Designing a minibinder against a DUF86 domain-containing protein

The target is a DUF86 domain-containing protein from the Bacteroidota/Chlorobiota group.

Target sequence: MSNRDNQILLAILEAIDKIFSYVQNIKNIKEFGINNQVLDASLMNFVVIGELANKLSNEFRNEITTIDWSAIKGFRNIIAHDYFGVNTEEVWQIIHNELPKLKKEIQNIVDLNGNIQRPMF

Starting binder sequence: MSREEEIYEELLEVLERYPPYAYAFRRIFEVNRDDSDPSEAYEAAFRLVRFFAERGFPFPEEVREILRQLR

Predicted starting complex, target first:
């Protein structure tokens, strides 16, 4: 994994944590659906995540099969190009069910890469 | 200061009233920074804001006015 790919992964982690900070005081999906500022901020950061994922090298994405890169790109594309495809309930479920899994996978990769990149000589 | 840099700073100043949007705007700029093509980072940041403005997000009129200065 290149140093550029590693920096991109760290940036993805930061964007994920921003989404969590925006929703941390939102009690349920009903409150999420009526809080336009939190919803829009979350969507902007999902776009950031998708842009960052597109900057990862093809070699890196091909090696990491535990992350569904096409789903990440697909969700960014829905937000960016198909306004009527954005469903607040779906966004809420992604934030609470899928985003923690993505964070864990990326954190593991970053942790392993730090160990692998130590000089052998 | 270049025209793109001036427009970037104007937008950022307005967006700072909405900290999550300012964050995303700066982050997209930083991700796309390329010393061999300095305009790419500005263009990527402007595209993000223009995209949400065109979708009908209620940015202040200042944002739309600033964006009209771009080609």

Every structure and effect described here comes from computational prediction, not from measurement.

Problem: Were the binder to carry L48K and R55Q, how would it fare against the starting design, the first baseline?

Solution: Likely worse, so neither change is kept. In the binder's helix 3, Leu48 rests against target Val47, and Arg55 grazes target Tyr83. The candidate cannot be placed reliably, so its contacts are unknown. A charged lysine may suit the valine poorly, but the two changes cannot be judged separately.

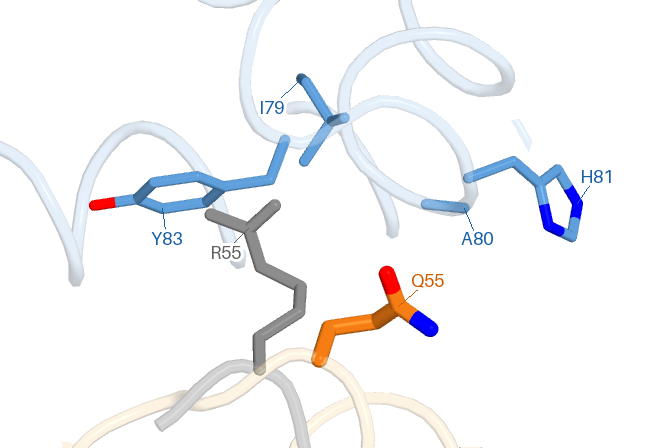
Binder change R55Q laid onto the earlier pose, with the old side chain gray, the new one orange, and target Ile79, Ala80, His81 and Tyr83 blue. The close-ups each come from a single predicted structure, whose polar contacts are dashed; only those that persist from model to model count as bonds in the text.

Problem: Briefly, what does F51K do to binding?

Solution: It is predicted to improve it, and this candidate becomes the baseline. Binder Phe51, in helix 3, lies against target Ala80, which the new lysine only brushes. That lighter contact does not explain the gain, though it suggests the ring is dispensable.

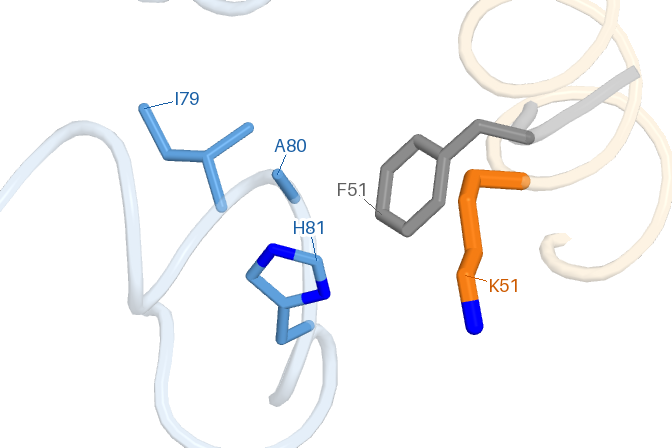
Binder change F51K beside target Ile79, Ala80 and His81.

Problem: Is the candidate with Y23W and R27V predicted to be the better binder?

Solution: Yes, and both helix 2 changes are carried forward. Like the tyrosine, binder Trp23 hydrogen-bonds to target Glu14 and lies against Lys18, but its larger ring meets Ala15 and Val48 in place of Asn45. Binder Arg27 gives up a salt bridge to target Glu14 and contact with Val48, while its replacement meets Leu52. The binder shifts, bringing its Val31 to target Ile8 and its Phe52 to target Val47. Added nonpolar contact may outweigh the lost charge pair.

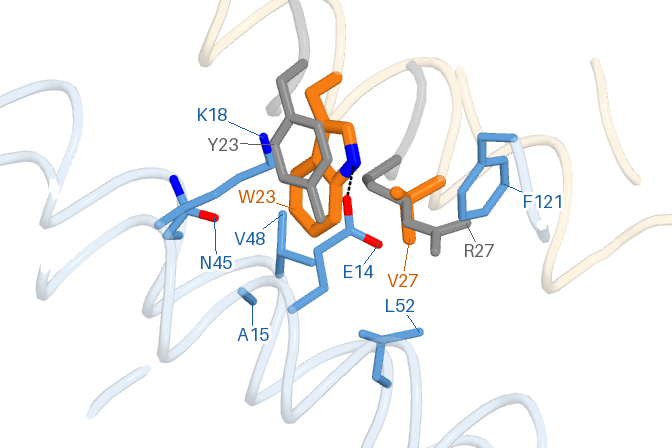
Binder changes Y23W and R27V among target Glu14, Ala15, Lys18, Val48 and Leu52.

Problem: With A24N, how would the binder compare with the baseline?

Solution: Likely on par, so the baseline stays. Binder Ala24, in helix 2, touches target Met44. Asparagine keeps that contact, reaches target Val48 and hydrogen-bonds to Asn45. Meanwhile binder Pro20 leaves target Tyr22 and Ala41, so gains and losses may cancel.

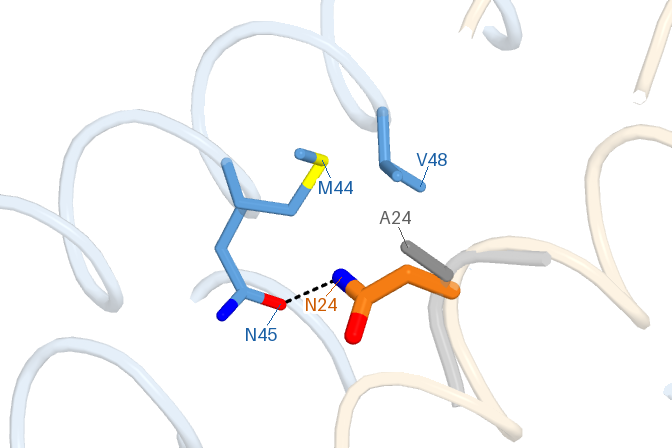
Binder change A24N with target Met44, Asn45 and Val48.

Problem: What do L48E and F52Q mean for binding?

Solution: They are predicted to impair it greatly and are dropped. In the baseline, binder Leu48 skims target Val47 and Glu51, while binder Phe52 sits against target Val47 and Ala80. No dependable arrangement emerges for the candidate. Polar side chains probably cover this nonpolar patch poorly, and the new glutamate may also repel target Glu51.

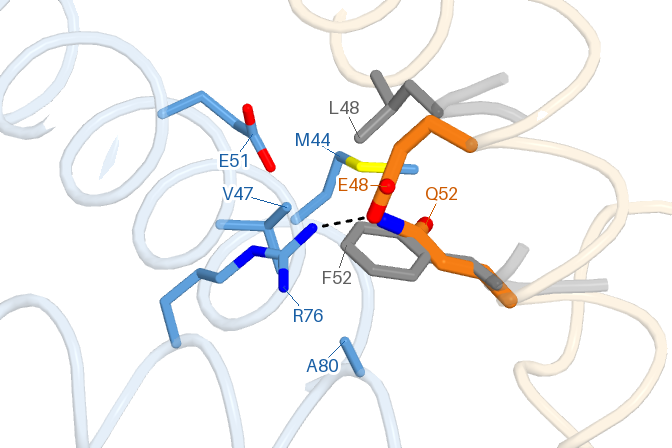
Binder changes F52Q and L48E near target Met44, Val47, Glu51, Arg76 and Ala80.

Problem: Are I28Q and K51R predicted to make a better binder?

Solution: No, a far worse one is predicted, and the baseline stands. Binder Ile28, in helix 2, leans on target Glu51, and binder Lys51 now lies near the similarly charged target Arg76. The candidate's placement is too uncertain to read. Glutamine removes a hydrophobic side chain from the interface and arginine keeps the positive charge on a bulkier group; either might be responsible.

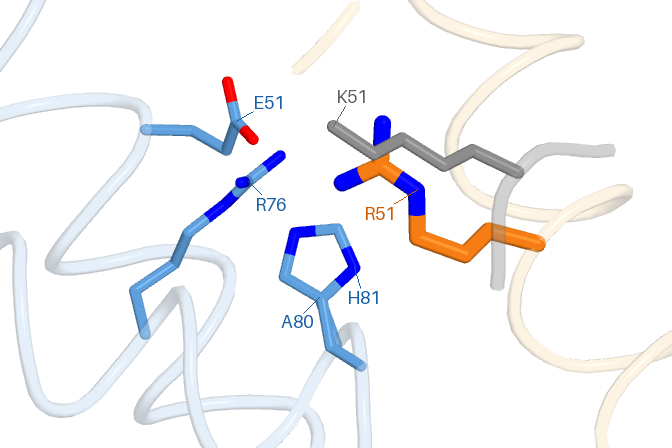
Binder change K51R near target Glu51, Arg76, Ala80 and His81.

Problem: Were the binder to carry V31A and G56F, how would it fare?

Solution: Likely worse than the baseline, which is retained. Binder Val31, in helix 2, nestles against target Ile8, Leu52 and Lys55. Alanine loses these contacts, keeping only the backbone hydrogen bond to target Arg4. In the binder's loop, Gly56 hardly reaches target Tyr83 and Phe84, whereas phenylalanine covers Asp40, Met44 and Tyr83. Binder Phe57 loses target Tyr83, however, so the new ring may partly displace its neighbour while failing to make up for the valine.

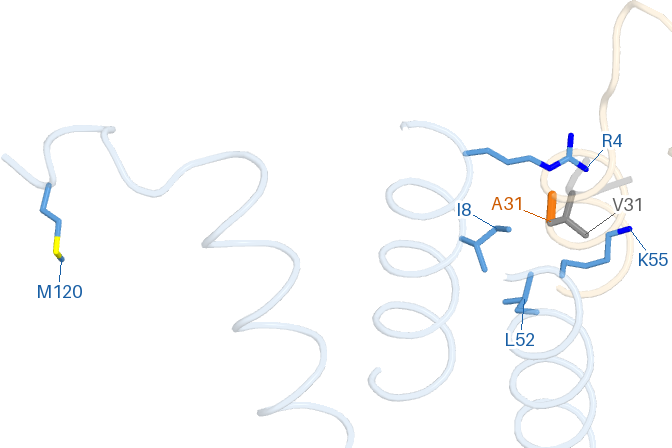
Binder change V31A with target Arg4, Ile8, Leu52 and Lys55.

Problem: In short, how do A24N and I28M affect binding?

Solution: They are predicted to improve it, and both join the baseline. Binder Asn24 again adds contact with target Val48 and a hydrogen bond to Asn45. Binder Met28 keeps the isoleucine's contact with target Glu51 and also reaches Val48, while binder Asn32 gains a hydrogen bond to target Glu51. Since A24N alone makes little difference, the long, flexible methionine appears to matter, either by itself or together with the asparagine.

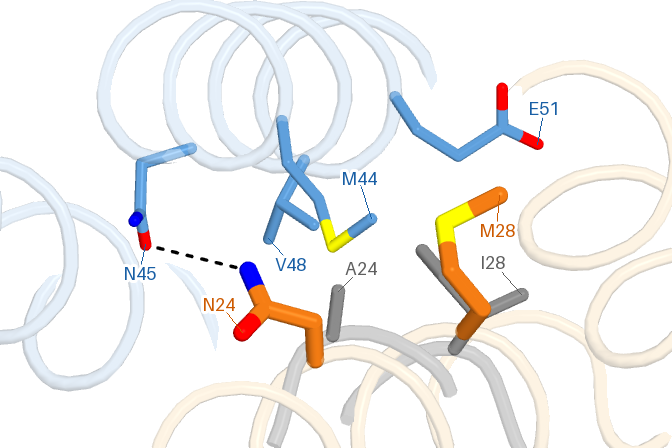
Binder changes A24N and I28M beside target Met44, Asn45, Val48 and Glu51.

Problem: Is the candidate with N24A and R55A expected to bind better?

Solution: No, it is predicted to be far worse and is set aside. Alanine at binder position 24 keeps target Met44 but loses Val48 and the hydrogen bond to Asn45. Binder Arg55 hydrogen-bonds to the backbone of target His81 and lies along Tyr83, whereas alanine simply touches Ala80 and His81. Losing a hydrogen bond from each helix plausibly contributes to the drop.

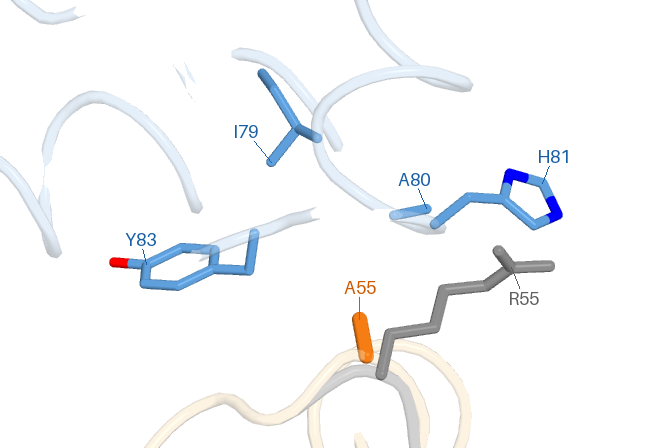
Binder change R55A near target Ala80, His81 and Tyr83, with the old binder laid onto the new pose.

Problem: How would a binder carrying L48H and F57Y fare against the baseline?

Solution: Likely far worse, so both are discarded. Binder His48 meets target Met44 and Val47 just as leucine does. In the loop, binder Tyr57 keeps the phenylalanine's contacts with target Asp40 and Met44 and adds Tyr83. These contacts do not explain so large a loss, though burying more polar groups beside the methionine could be costly.

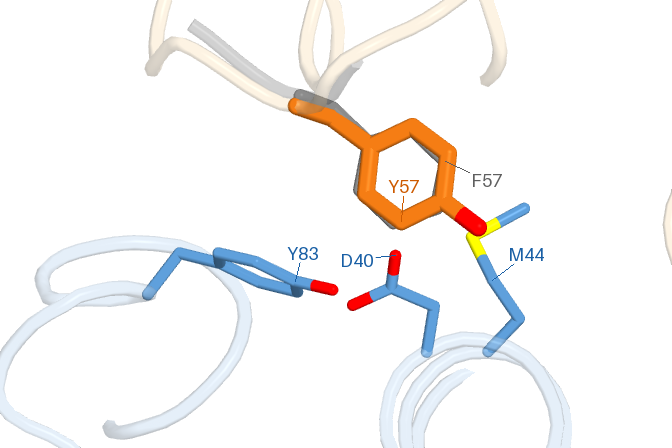
Binder change F57Y near target Asp40, Met44 and Tyr83, with the old binder laid onto the new pose.

Problem: Briefly, what is the effect of N24Y and R55I on binding?

Solution: They are predicted to weaken it sharply, and neither is kept. Binder Asn24 and Arg55 supply hydrogen bonds to target Asn45 and the His81 backbone, respectively. The candidate yields no trustworthy model of the complex. Tyrosine may be too bulky for the space beside target Met44 and Val48, and an isoleucine side chain cannot replace the arginine's hydrogen bond.

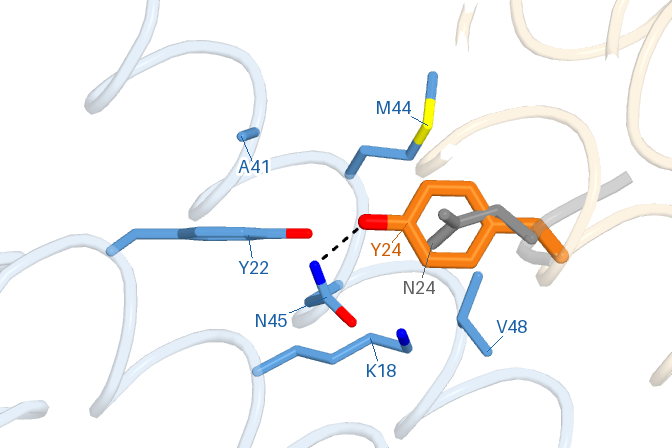
Binder change N24Y near target Lys18, Tyr22, Met44, Asn45 and Val48.

Problem: Is the N32S candidate predicted to be the better binder?

Solution: No, it is predicted to be far worse, so the asparagine stays. Binder Asn32, in helix 2, hydrogen-bonds to target Glu51 and Lys55, while serine makes neither bond and scarcely reaches the lysine. Binder Val27 also loses target Leu52. This lone change ties the loss to position 32, probably because the longer amide can donate a hydrogen bond to glutamate while accepting one from lysine.

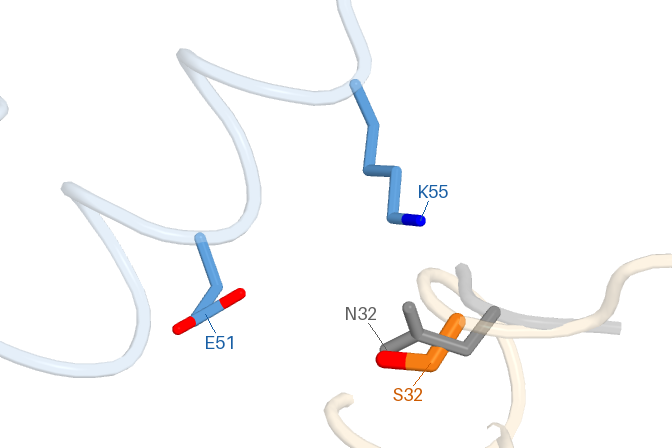
Binder change N32S beside target Glu51 and Lys55.

Problem: Were the binder to carry P20Y and F59L, how would it compare with the baseline?

Solution: Likely far worse, and both are dropped. Binder Pro20, in helix 2, only grazes target Tyr22, and tyrosine makes fuller contact there. In the loop, binder Phe59 rests on target Met44, but leucine finds no lasting partner. Binder Asn32 also loses its hydrogen bond to target Glu51. The new aromatic contact apparently cannot offset these losses.

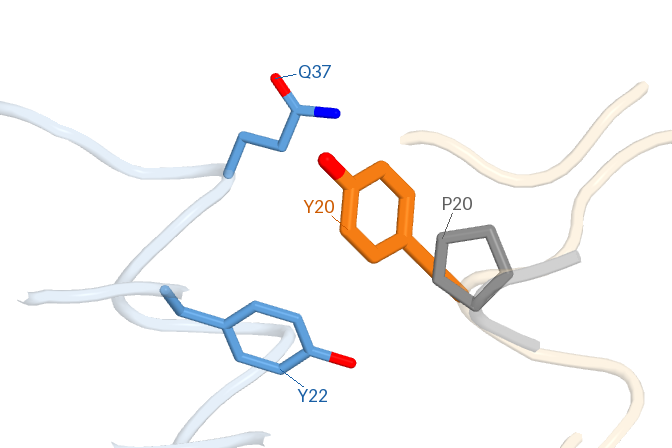
Binder change P20Y near target Tyr22 and Gln37.

Problem: What do R26L and N32L do to binding?

Solution: They are predicted to impair it severely, leaving the baseline unchanged. Binder position 26, in helix 2, has no consistent contact with the target as either arginine or leucine. Binder Leu32 cannot make the asparagine's hydrogen bonds to target Glu51 and Lys55, and the binder docks differently, with that leucine against target Ala80 and His81. As with serine, losing the amide is a plausible cause.

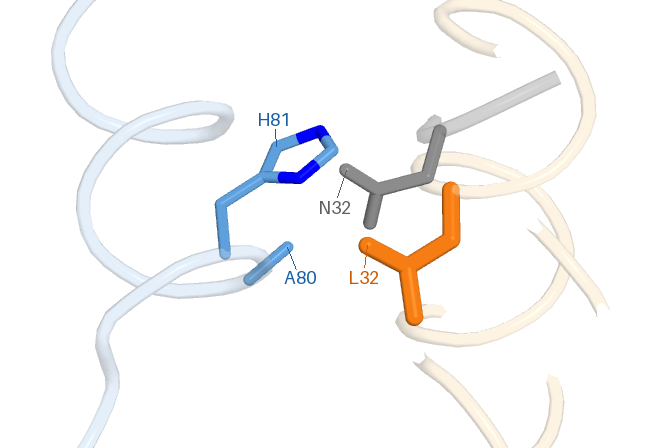
Binder change N32L near target Ala80 and His81, with the old binder laid onto the new pose.

Problem: Are W23Y and N24I expected to give a better binder?

Solution: No, the prediction is far worse, and both are set aside. Binder Trp23 spreads over target Glu14, Ala15, Lys18, Val48 and Phe121, while binder Asn24 hydrogen-bonds to target Asn45. Where the candidate sits is unclear. The smaller ring may cover less of this surface, and branched, nonpolar isoleucine offers target Asn45 no side-chain hydrogen bond.

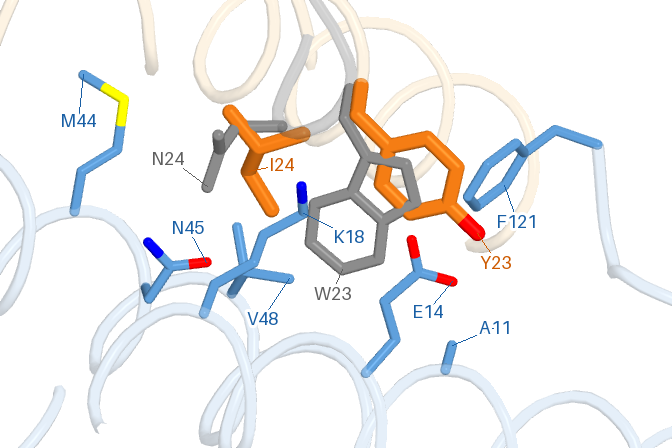
Binder changes W23Y and N24I laid onto the earlier pose, near target Glu14, Lys18, Met44, Asn45 and Val48.

Problem: With V27D and F59E, how would the binder fare against the baseline?

Solution: Likely far worse, so neither goes forward. Binder Val27 sits among target Val48, Leu52 and Phe121, and binder Phe59 covers target Met44. The candidate has no reliable placement, but both changes put negative charge at positions that faced hydrophobic residues, where shedding water would probably be costly.

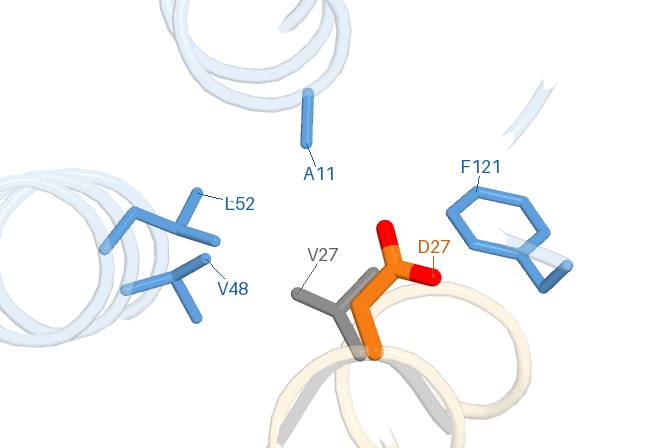
Binder change V27D laid onto the earlier pose, near target Ala11, Val48, Leu52 and Phe121.

Problem: In short, how do E30R and D34L affect binding?

Solution: They are predicted to improve it greatly, and both helix 2 changes are kept. Binder Glu30 touches target Met120, whereas arginine forms a salt bridge with target Glu14. Binder Asp34 has no regular partner on the target, but leucine lies against target Arg4 and Gln7. The binder shifts: its Pro20 and Tyr21 reach target Ala41 and its Met28 reaches target Leu52, while its Trp23 leaves target Val48 and its Val27 leaves both Val48 and Leu52. The new charge pair and the longer stretch of helix in contact may both contribute.

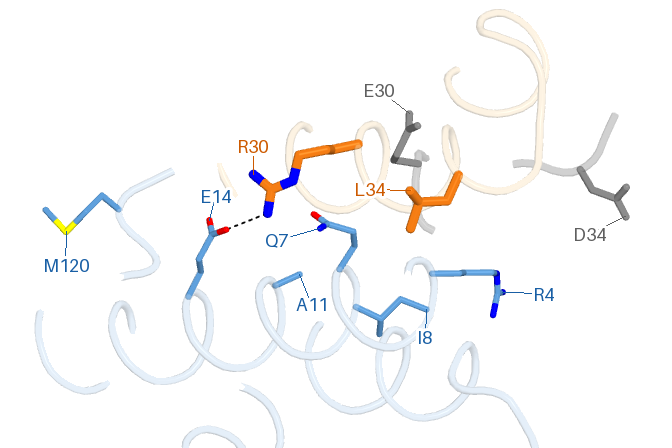
Binder changes E30R and D34L with target Arg4, Gln7, Glu14 and Met120.

This candidate is the best overall and is predicted to bind far better than the starting design, with a confidently modelled interface. It carries Y23W, A24N, R27V, I28M, E30R, D34L and F51K.

Final binder sequence: MSREEEIYEELLEVLERYPPYAWNFRVMFRVNRLDSDPSEAYEAAFRLVRKFAERGFPFPEEVREILRQLR

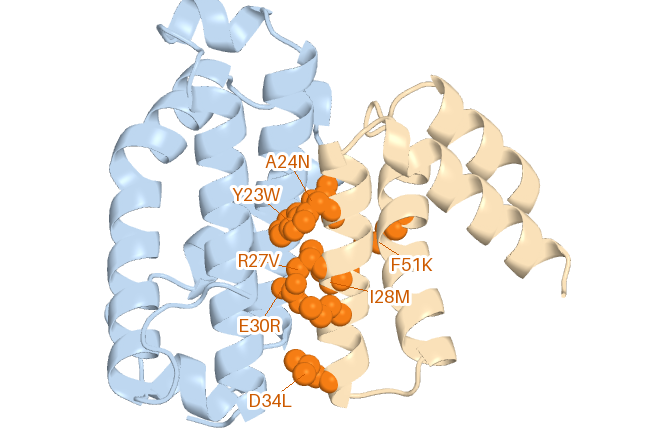
The whole final complex, with the target pale blue, the binder pale orange and side chains that differ from the start as orange spheres.

The predictions favor a binder whose helix 2 mixes hydrophobic contact with well-placed polar groups. Binder Trp23 provides a large ring against target Glu14, Ala15 and Lys18, binder Met28 and Val31 cover target Leu52, and binder Leu34 extends the interface to target Arg4 and Gln7. Among them, binder Asn24 hydrogen-bonds to target Asn45, binder Arg30 pairs with target Glu14, and binder Asn32 hydrogen-bonds to target Lys55. The case for Asn32 is the clearest, since most other changes come in pairs.

On helix 3 and the loop, the predictions favor hydrophobic binder Leu48, Phe52, Phe57 and Phe59 around target Met44, binder Arg55 reaching target His81, and lysine over phenylalanine at binder position 51. They argue against polar or charged replacements in that hydrophobic cluster, aspartate at binder position 27, tyrosine or isoleucine at 24, a smaller side chain at 31, and giving up the amide at 32 or the arginine at 55.